Designing a minibinder against a MarR family regulator

The target is a bacterial MarR family transcriptional regulator: MTTNQLALENQLCFSLYRASRLVTRTYHDLLEKLNLTYPQYLVMLVLWEKEEVGMKELAARLDLDSGTLTPLIKRLTSLGLLTKSRDPQDERRAVLTLTPEGKKLREKAQSIPQEIYSICATEGVDLHQLKVELDRISEQLSG

The starting binder has 63 residues: SRYYRLIREDFEDFAEAWKRALDRGDYREARRIFDDAYDFSLFFGDEGFTEDEFYGIFRDALR

Here is the predicted structure of the unmutated complex.
């Protein structure tokens, strides 16, 4: 019996694709409760971590073009979750700051990362190590 | 659904940003916005946000 290198069961790309789709379903259910789309959630994750953040740092953290972020920031601002201002040290730079409502939303979001890990929990699988290896692959492919 | 409409609004906004980059002649920026938006669209197929819907929104932005 020979190993068929082209068999679907041997394809890393399909395993990543399928896992991502299945996990994404769970994110949609959780994020709907917050009235956030997944791209909006990614922006909020960065802002919940920091007191304020510049547009350049946000783009780098999310691996997104600043042109893609601009409409996301505009939408989040219109929802009252953050404000955009100019850096007092350099008026050419935008600075993003959470509003009180944006800070309150963090409390509703607190459980999402643990809920995702719980749903993905599988006996014999170290999810922390899996994340480390996926990050290594991503760094290699982006670089 | 209501959540579908939130998703659609994001992509209408992305398409508008893409169109503005095209109008400025910044084709590299436009391509990056399009690629970022396309990658995001892959997360929403189960919500009925199909590839046809994605391209339709971007096509409509040209009008």
């Amino acid at each position: 019996m020979t190993t068929n290198q082209l068999a679907l069961e041997n394809q890393l790309c399909f395993s990543l694709y399928r896992a991502s789709r299945l996990v994404t379903r769970t994110y949609h259910d959780l994020l709907e409760k917050l009235n956030l789309t997944y791209p909006q959630y990614l922006v909020m994750l960065v802002l919940w971590e920091k007191e304020e953040v510049g547009m350049k740092e946000l783009a780098a953290r999310l691996d997104l073009d600043s042109g893609t972020l601009t409409p996301l920031i505009k939408r989040l601002t219109s929802l009252g979750l953050l404000t955009k201002s100019r850096d007092p040290q350099d008026e050419r730079r935008a600075v993003l700051t959470l509003t009180p409502e944006g800070k309150k939303l963090r409390e509703k979001a607190q459980s999402i990362p643990q809920e995702i890990y719980s749903i993905c929990a599988t006996e014999g699988v170290d999810l922390h190590q899996l994340k480390v290896e996926l990050d290594r692959i991503s760094e290699q492919l982006s670089g | 659904s209501r959540y579908y409409r939130l998703i659609r609004e994001d992509f209408e906004d992305f398409a508008e940003a893409w169109k503005r980059a095209l109008d400025r002649g910044d084709y590299r920026e436009a391509r990056r916005i399009f690629d970022d938006a396309y990658d995001f669209s892959l997360f929403f197929g189960d919500e009925g946000f199909t590839e046809d819907e994605f391209y339709g929104i971007f096509r409509d932005a040209l009008r």

The target's site has a largely nonpolar center formed by Pro39, Leu42, Leu64, Thr68, Pro71 and Leu72. Around it lie polar and charged residues, including His28, Thr37, Gln40, Asp65 and Arg75. The binder meets this surface with its first two helices and a loop. All structures and outcomes here are predictions drawn from modeled interfaces, not measurements. Each variant is compared with the parent sequence, the best design up to that point.

The first variant changes binder Glu29 to Gln, in helix 2, where the glutamate lies near the target's similarly charged Asp65. The calculation favors it, and it becomes the parent sequence. Gln29 hydrogen bonds to Asp65, so the likely gain is a repulsion replaced by an attraction. Binder Phe14 also picks up contact with target Pro39.

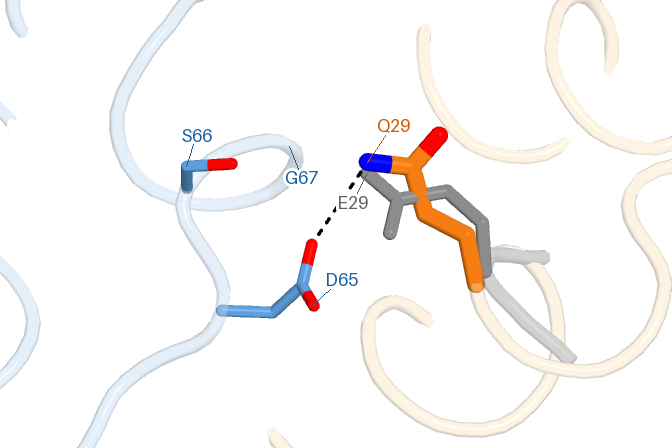
Glu29 to Gln, with the old side chain gray, the new one orange, and target Asp65, Ser66 and Gly67 blue. Each close-up shows one of several predicted models, with close polar atoms joined by dashes; some don't hold up in repeat predictions, and the text doesn't count them.

Next, binder Phe14 to Tyr comes with Gln29 to Arg. Phe14, in helix 1, rests against target Pro39, Thr68, Pro71 and Leu72, while Gln29 bonds to Asp65. This variant ranks far lower and is dropped. The binder sits differently, with Tyr14 hydrogen bonded to target His28 and Arg29 lacking a stable partner. A hydroxyl may be hard to bury in the nonpolar center, though either mutation could be responsible.

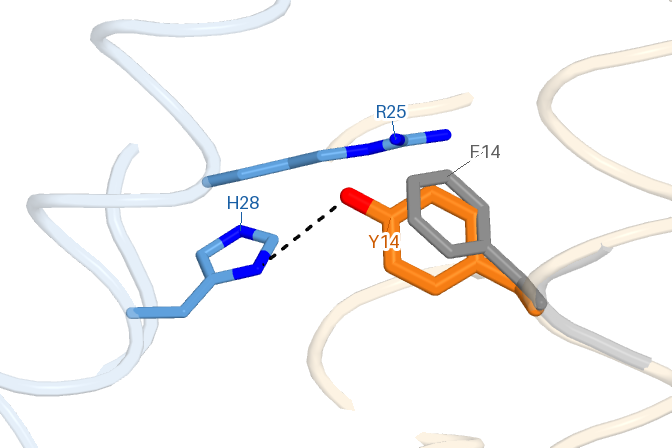
Phe14 to Tyr near target Arg25 and His28, with the old binder laid onto the new pose.

Another variant pairs binder Tyr3 to Ala with Arg32 to Met. Tyr3, in helix 1, touches target His28, Glu32 and Thr37 and hydrogen bonds to the Leu36 backbone. Arg32, in helix 2, forms a salt bridge with target Asp65. The pair is disfavored, so the parent sequence stands. Ala3 makes no lasting contact, and Met32 touches Asp65 without pairing charges. Both losses plausibly contribute.

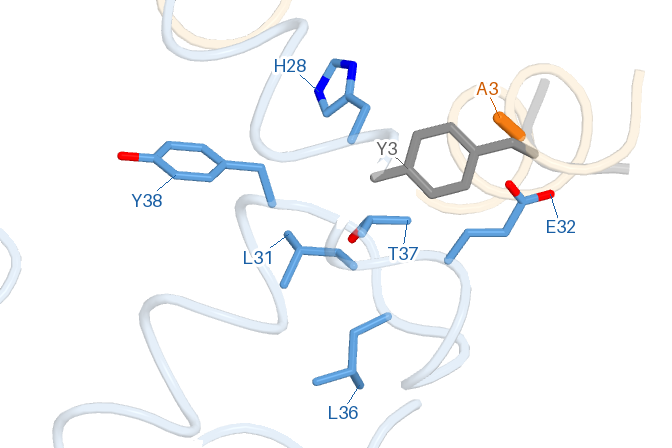
Tyr3 to Ala beside target His28, Glu32, Leu36 and Thr37.

Binder Tyr3 to Phe and Phe14 to Tyr together remove a hydroxyl from the ring by target His28 and add one to the ring by target Leu72. The calculation strongly disfavors the exchange. It cannot place the binder reliably, leaving no contacts to interpret. Tyr14 has now appeared in two poor variants, although never alone.

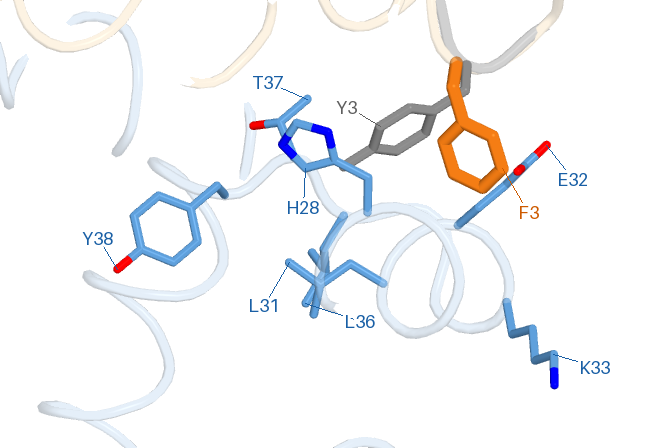
Tyr3 to Phe near target His28, Glu32 and Leu36, with the variant laid onto the earlier pose.

Binder Ala17 to Trp enlarges a helix 1 residue that lies against target Pro71. The result ranks far lower. Trp17 ends up on target Arg25 and His28, across the site, and binder Tyr3 leaves His28 and Thr37. The indole probably cannot fit where the methyl group did, displacing the binder.

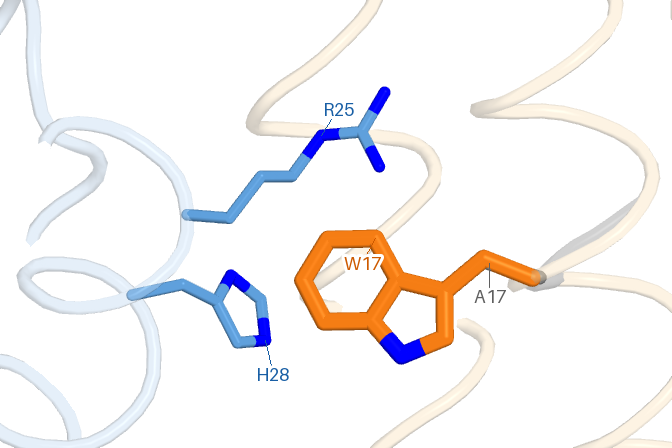
Ala17 to Trp with target Arg25 and His28, the old binder laid onto the new pose.

In binder helix 2, Gln29 to Tyr accompanies Phe40 to Val. Gln29 bonds to target Asp65, and Phe40 covers target Pro39, Leu42 and Leu64. The calculation heavily disfavors this variant and finds no dependable binding arrangement. Valine may be too short for that nonpolar patch, but its effect cannot be separated from that of Tyr29.

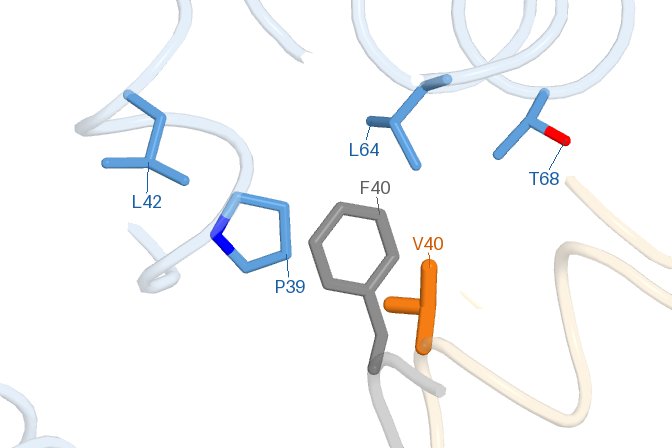
Phe40 to Val with target Pro39, Leu42, Leu64 and Thr68.

Binder Tyr3 to Leu and Glu47 to Leu both alter neighbors of target His28: Tyr3 leans on it, and Glu47 hydrogen bonds to it from the loop. Together they rank far below the parent sequence. The binder's placement is uncertain, so contacts offer no explanation.

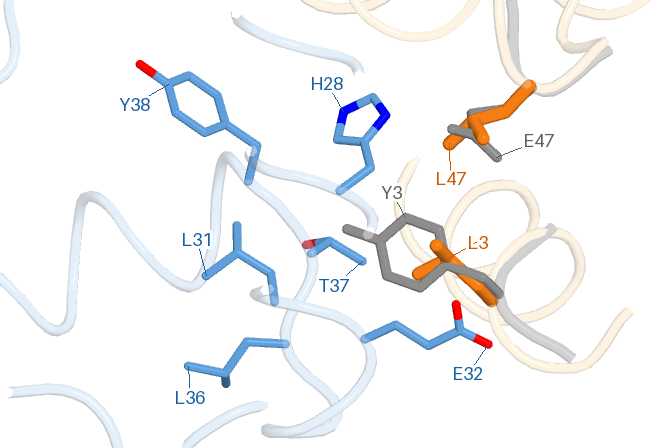
Tyr3 to Leu and Glu47 to Leu around target His28 and Glu32, with the variant laid onto the earlier pose.

Binder Leu6 to Met is combined with Phe44 to Val. Leu6, in helix 1, touches target Asn35, and Phe44, in helix 2, touches target His28, Tyr38 and Pro39. The variant ranks higher, and both mutations are carried forward. Met6 reaches Thr37 as well as Asn35, while Val44 stays against His28 and hydrogen bonds to it through its own backbone. A better local fit may outweigh the loss of the binder loop's links from Asp46 to target Arg25 and from Glu47 to His28, but neither mutation can be credited alone.

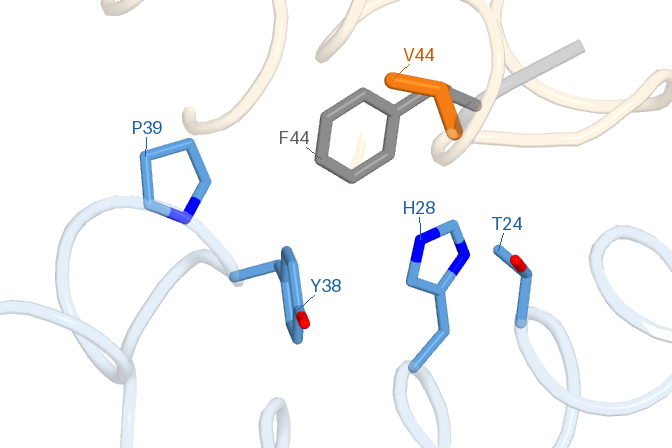
Phe44 to Val among target Thr24, His28, Tyr38 and Pro39.

The next pair is binder Glu9 to Gln and Phe43 to Leu. Glu9, in helix 1, makes a salt bridge with target Arg75, and Phe43, in helix 2, lies on target Thr24 and Tyr38. Favored by the calculation, this becomes the parent sequence. Gln9 still touches Arg75, and Leu43 settles against target Ser20 and Thr24. Binder Arg2 now hydrogen bonds to the target's Glu32 backbone, and the backbone of binder Leu42 to target Arg21, while Tyr3 loses its bond to Leu36. The salt bridge may be dispensable because binder Asp13 also pairs with Arg75, though each mutation's share is unknown.

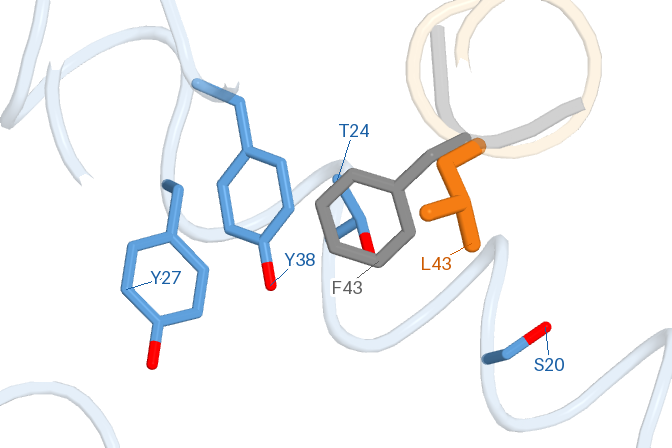
Phe43 to Leu beside target Ser20, Thr24, Tyr27 and Tyr38.

Binder Ile7 to Asn is tried with Phe40 to Trp. Ile7, in helix 1, only grazes target Thr37, whereas Phe40 sits on target Pro39, Leu42 and Leu64. This variant ranks much lower. Asn7 finds no regular partner, Trp40 trades target Leu42 for Thr68 and Leu72, and binder Arg2 loses its hydrogen bonds. The larger ring may push the binder out of register, although Asn7 could also matter.

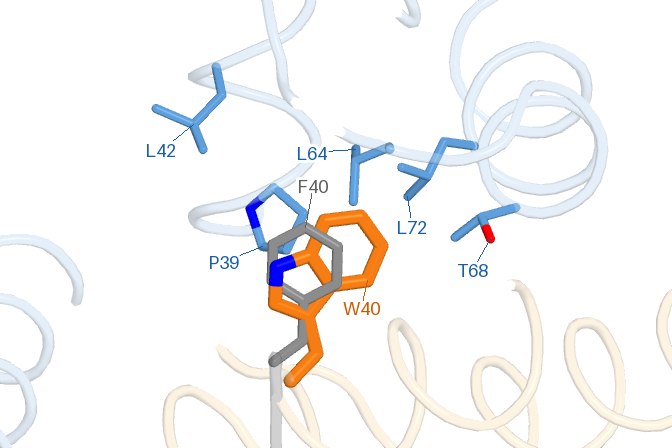
Phe40 to Trp with target Pro39, Leu42, Leu64, Thr68 and Leu72.

Binder Glu16 to Gln neutralizes a helix 1 residue with no persistent target contact. The ranking is essentially unchanged, and the mutation is not kept. Gln16 also stays clear of the target, which probably explains the indifference despite some contact changes elsewhere.

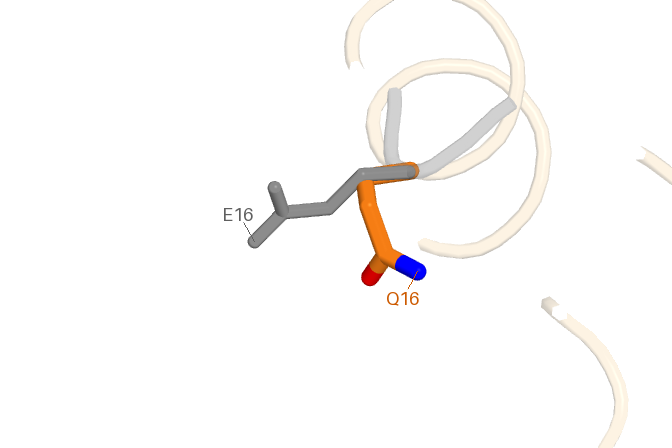
Glu16 to Gln, with no target residue near enough to draw.

Where binder helix 2 meets the loop, Leu42 to Val joins Gly45 to Gln. Both original residues hydrogen bond to target Arg21 through their backbones. The variant ranks about level with the parent sequence, which stays. Val42 rests on target Tyr17 and Arg21, and Gln45 brushes them. New packing, with Tyr3 bonding to the target's Leu36 backbone again, may offset the lost bonds.

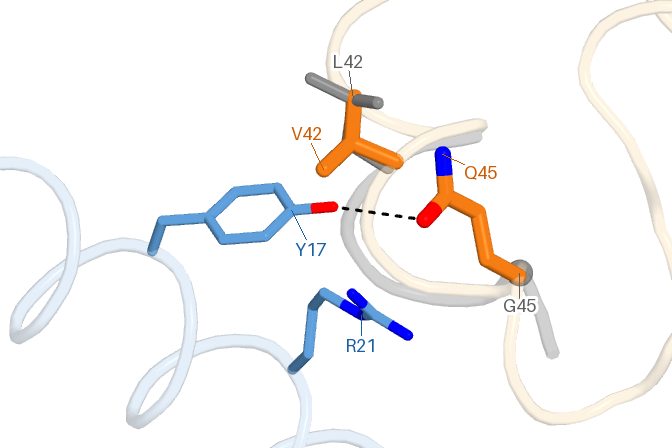
Leu42 to Val and Gly45 to Gln near target Tyr17 and Arg21.

Binder Gly45 to Gln is then made alone, at the loop position whose backbone bonds to target Arg21. The calculation shows no real preference, so glycine remains. Gln45 only skims target Tyr17 and Arg21. The backbone bonds to Arg21 disappear while binder Tyr3 and Met6 gain contacts, suggesting those bonds are replaceable.

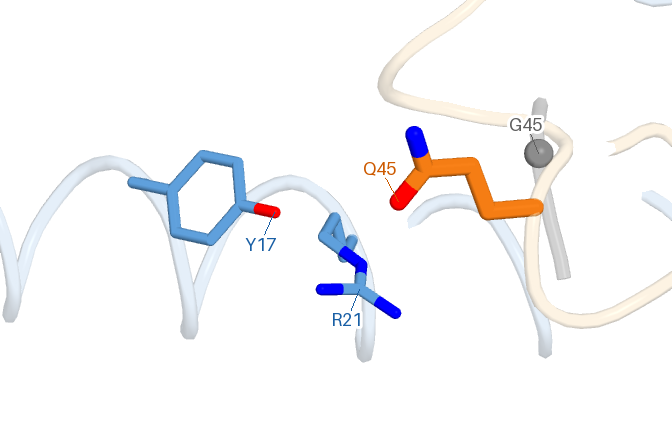
Gly45 to Gln near target Tyr17 and Arg21.

In binder helix 1, Tyr3 to Thr comes with Asp10 to Gln. Tyr3 lies against target His28, Glu32 and Thr37, and Asp10 hydrogen bonds to target Thr37 and Gln40. The combination is strongly disfavored. Thr3 scarcely reaches Glu32, while Gln10 keeps the Gln40 bond but leaves Thr37 for target Leu72. Losing the ring, the short acidic side chain or both probably loosens this part of the interface.

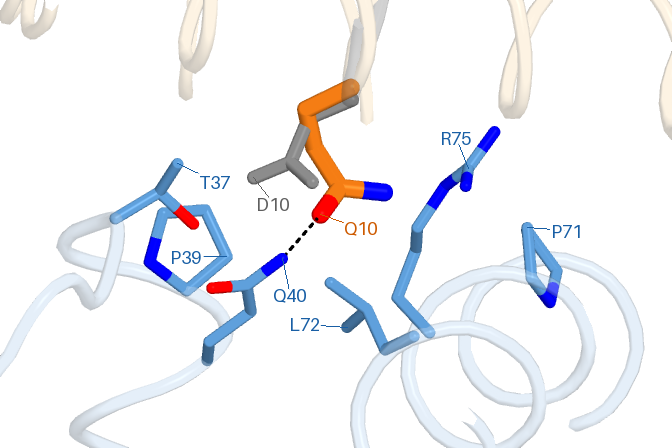
Asp10 to Gln with target Thr37, Gln40, Leu72 and Arg75.

Binder Arg2 to Gln and Arg32 to Phe remove a positive charge from each contacting helix. Arg2 hydrogen bonds to target Asn35 and the Glu32 backbone, and Arg32 pairs with target Asp65. The variant ranks far lower. Gln2 just grazes target Leu8, and Phe32 lies on target His28 and Glu32, well away from its former partner. This relocation suggests that one or both arginines help orient the binder.

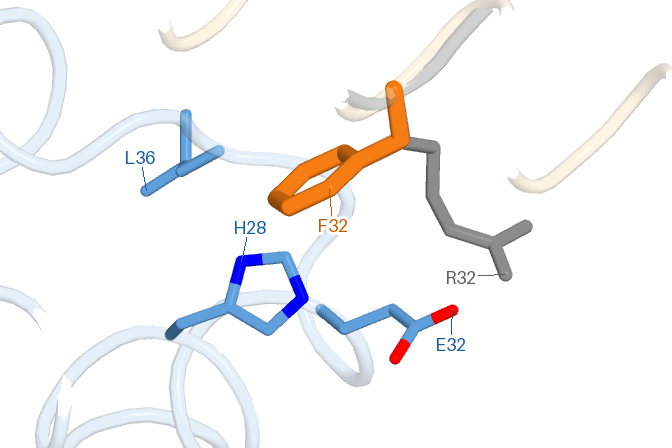
Arg32 to Phe near target His28, Glu32 and Leu36, with the old binder laid onto the new pose.

Binder Phe14 to Ala removes the helix 1 ring that contacts target Thr68, Pro71 and Leu72. The calculation disfavors it by a wide margin. Ala14 holds no contact with the target, and the binder shifts. As a lone mutation, it gives good grounds to infer that this ring anchors the modeled complex.

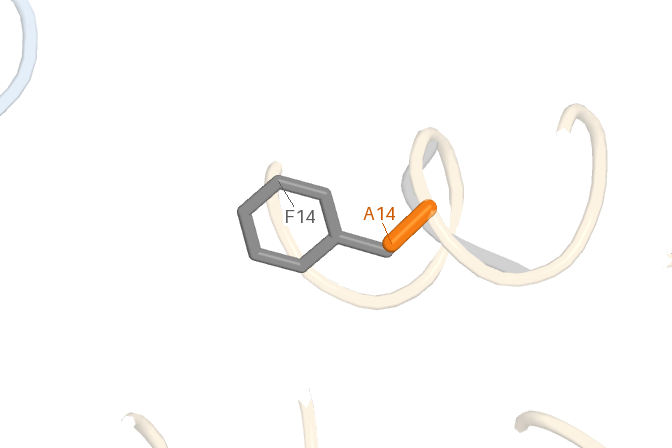
Phe14 to Ala, with the old binder laid onto the new pose and no target residue near enough to draw.

The best design overall carries Leu6 to Met, Glu9 to Gln, Glu29 to Gln, Phe43 to Leu and Phe44 to Val. It ranks far higher than the start, with a confidently predicted interface.

Its sequence is: SRYYRMIRQDFEDFAEAWKRALDRGDYRQARRIFDDAYDFSLLVGDEGFTEDEFYGIFRDALR

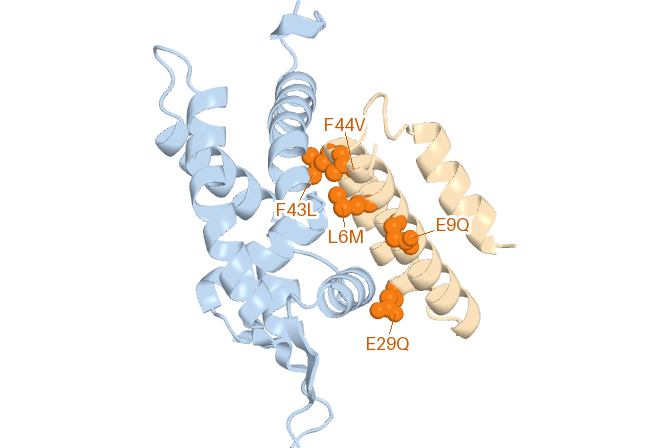
The final complex, with the target pale blue, the binder pale orange and the mutated side chains as orange spheres.

Against this target, the predictions favor a closely fitted nonpolar core, with phenylalanine at binder positions 14 and 40 and a small residue at 17. Single mutations support positions 14 and 17. Shrinking and enlarging Phe40 are both disfavored, as is every replacement of Tyr3, but always alongside another mutation.

Around that core, they favor neutral Gln29 and positive Arg32 facing target Asp65. The best binder also retains Asp10 by target Thr37 and Gln40, Arg2 by target Glu32 and Asn35, and the untested Asp13 and Asp36 by target Arg75 and Thr68, respectively. Smaller aliphatic residues are favored at binder positions 43 and 44, in company with Gln9 and Met6, while positions 16, 42 and 45 tolerate the mutations tried. The predictions argue against an acid at position 29, a bulky ring at 17, and stripping away the aromatic side chains that cover the target's nonpolar center.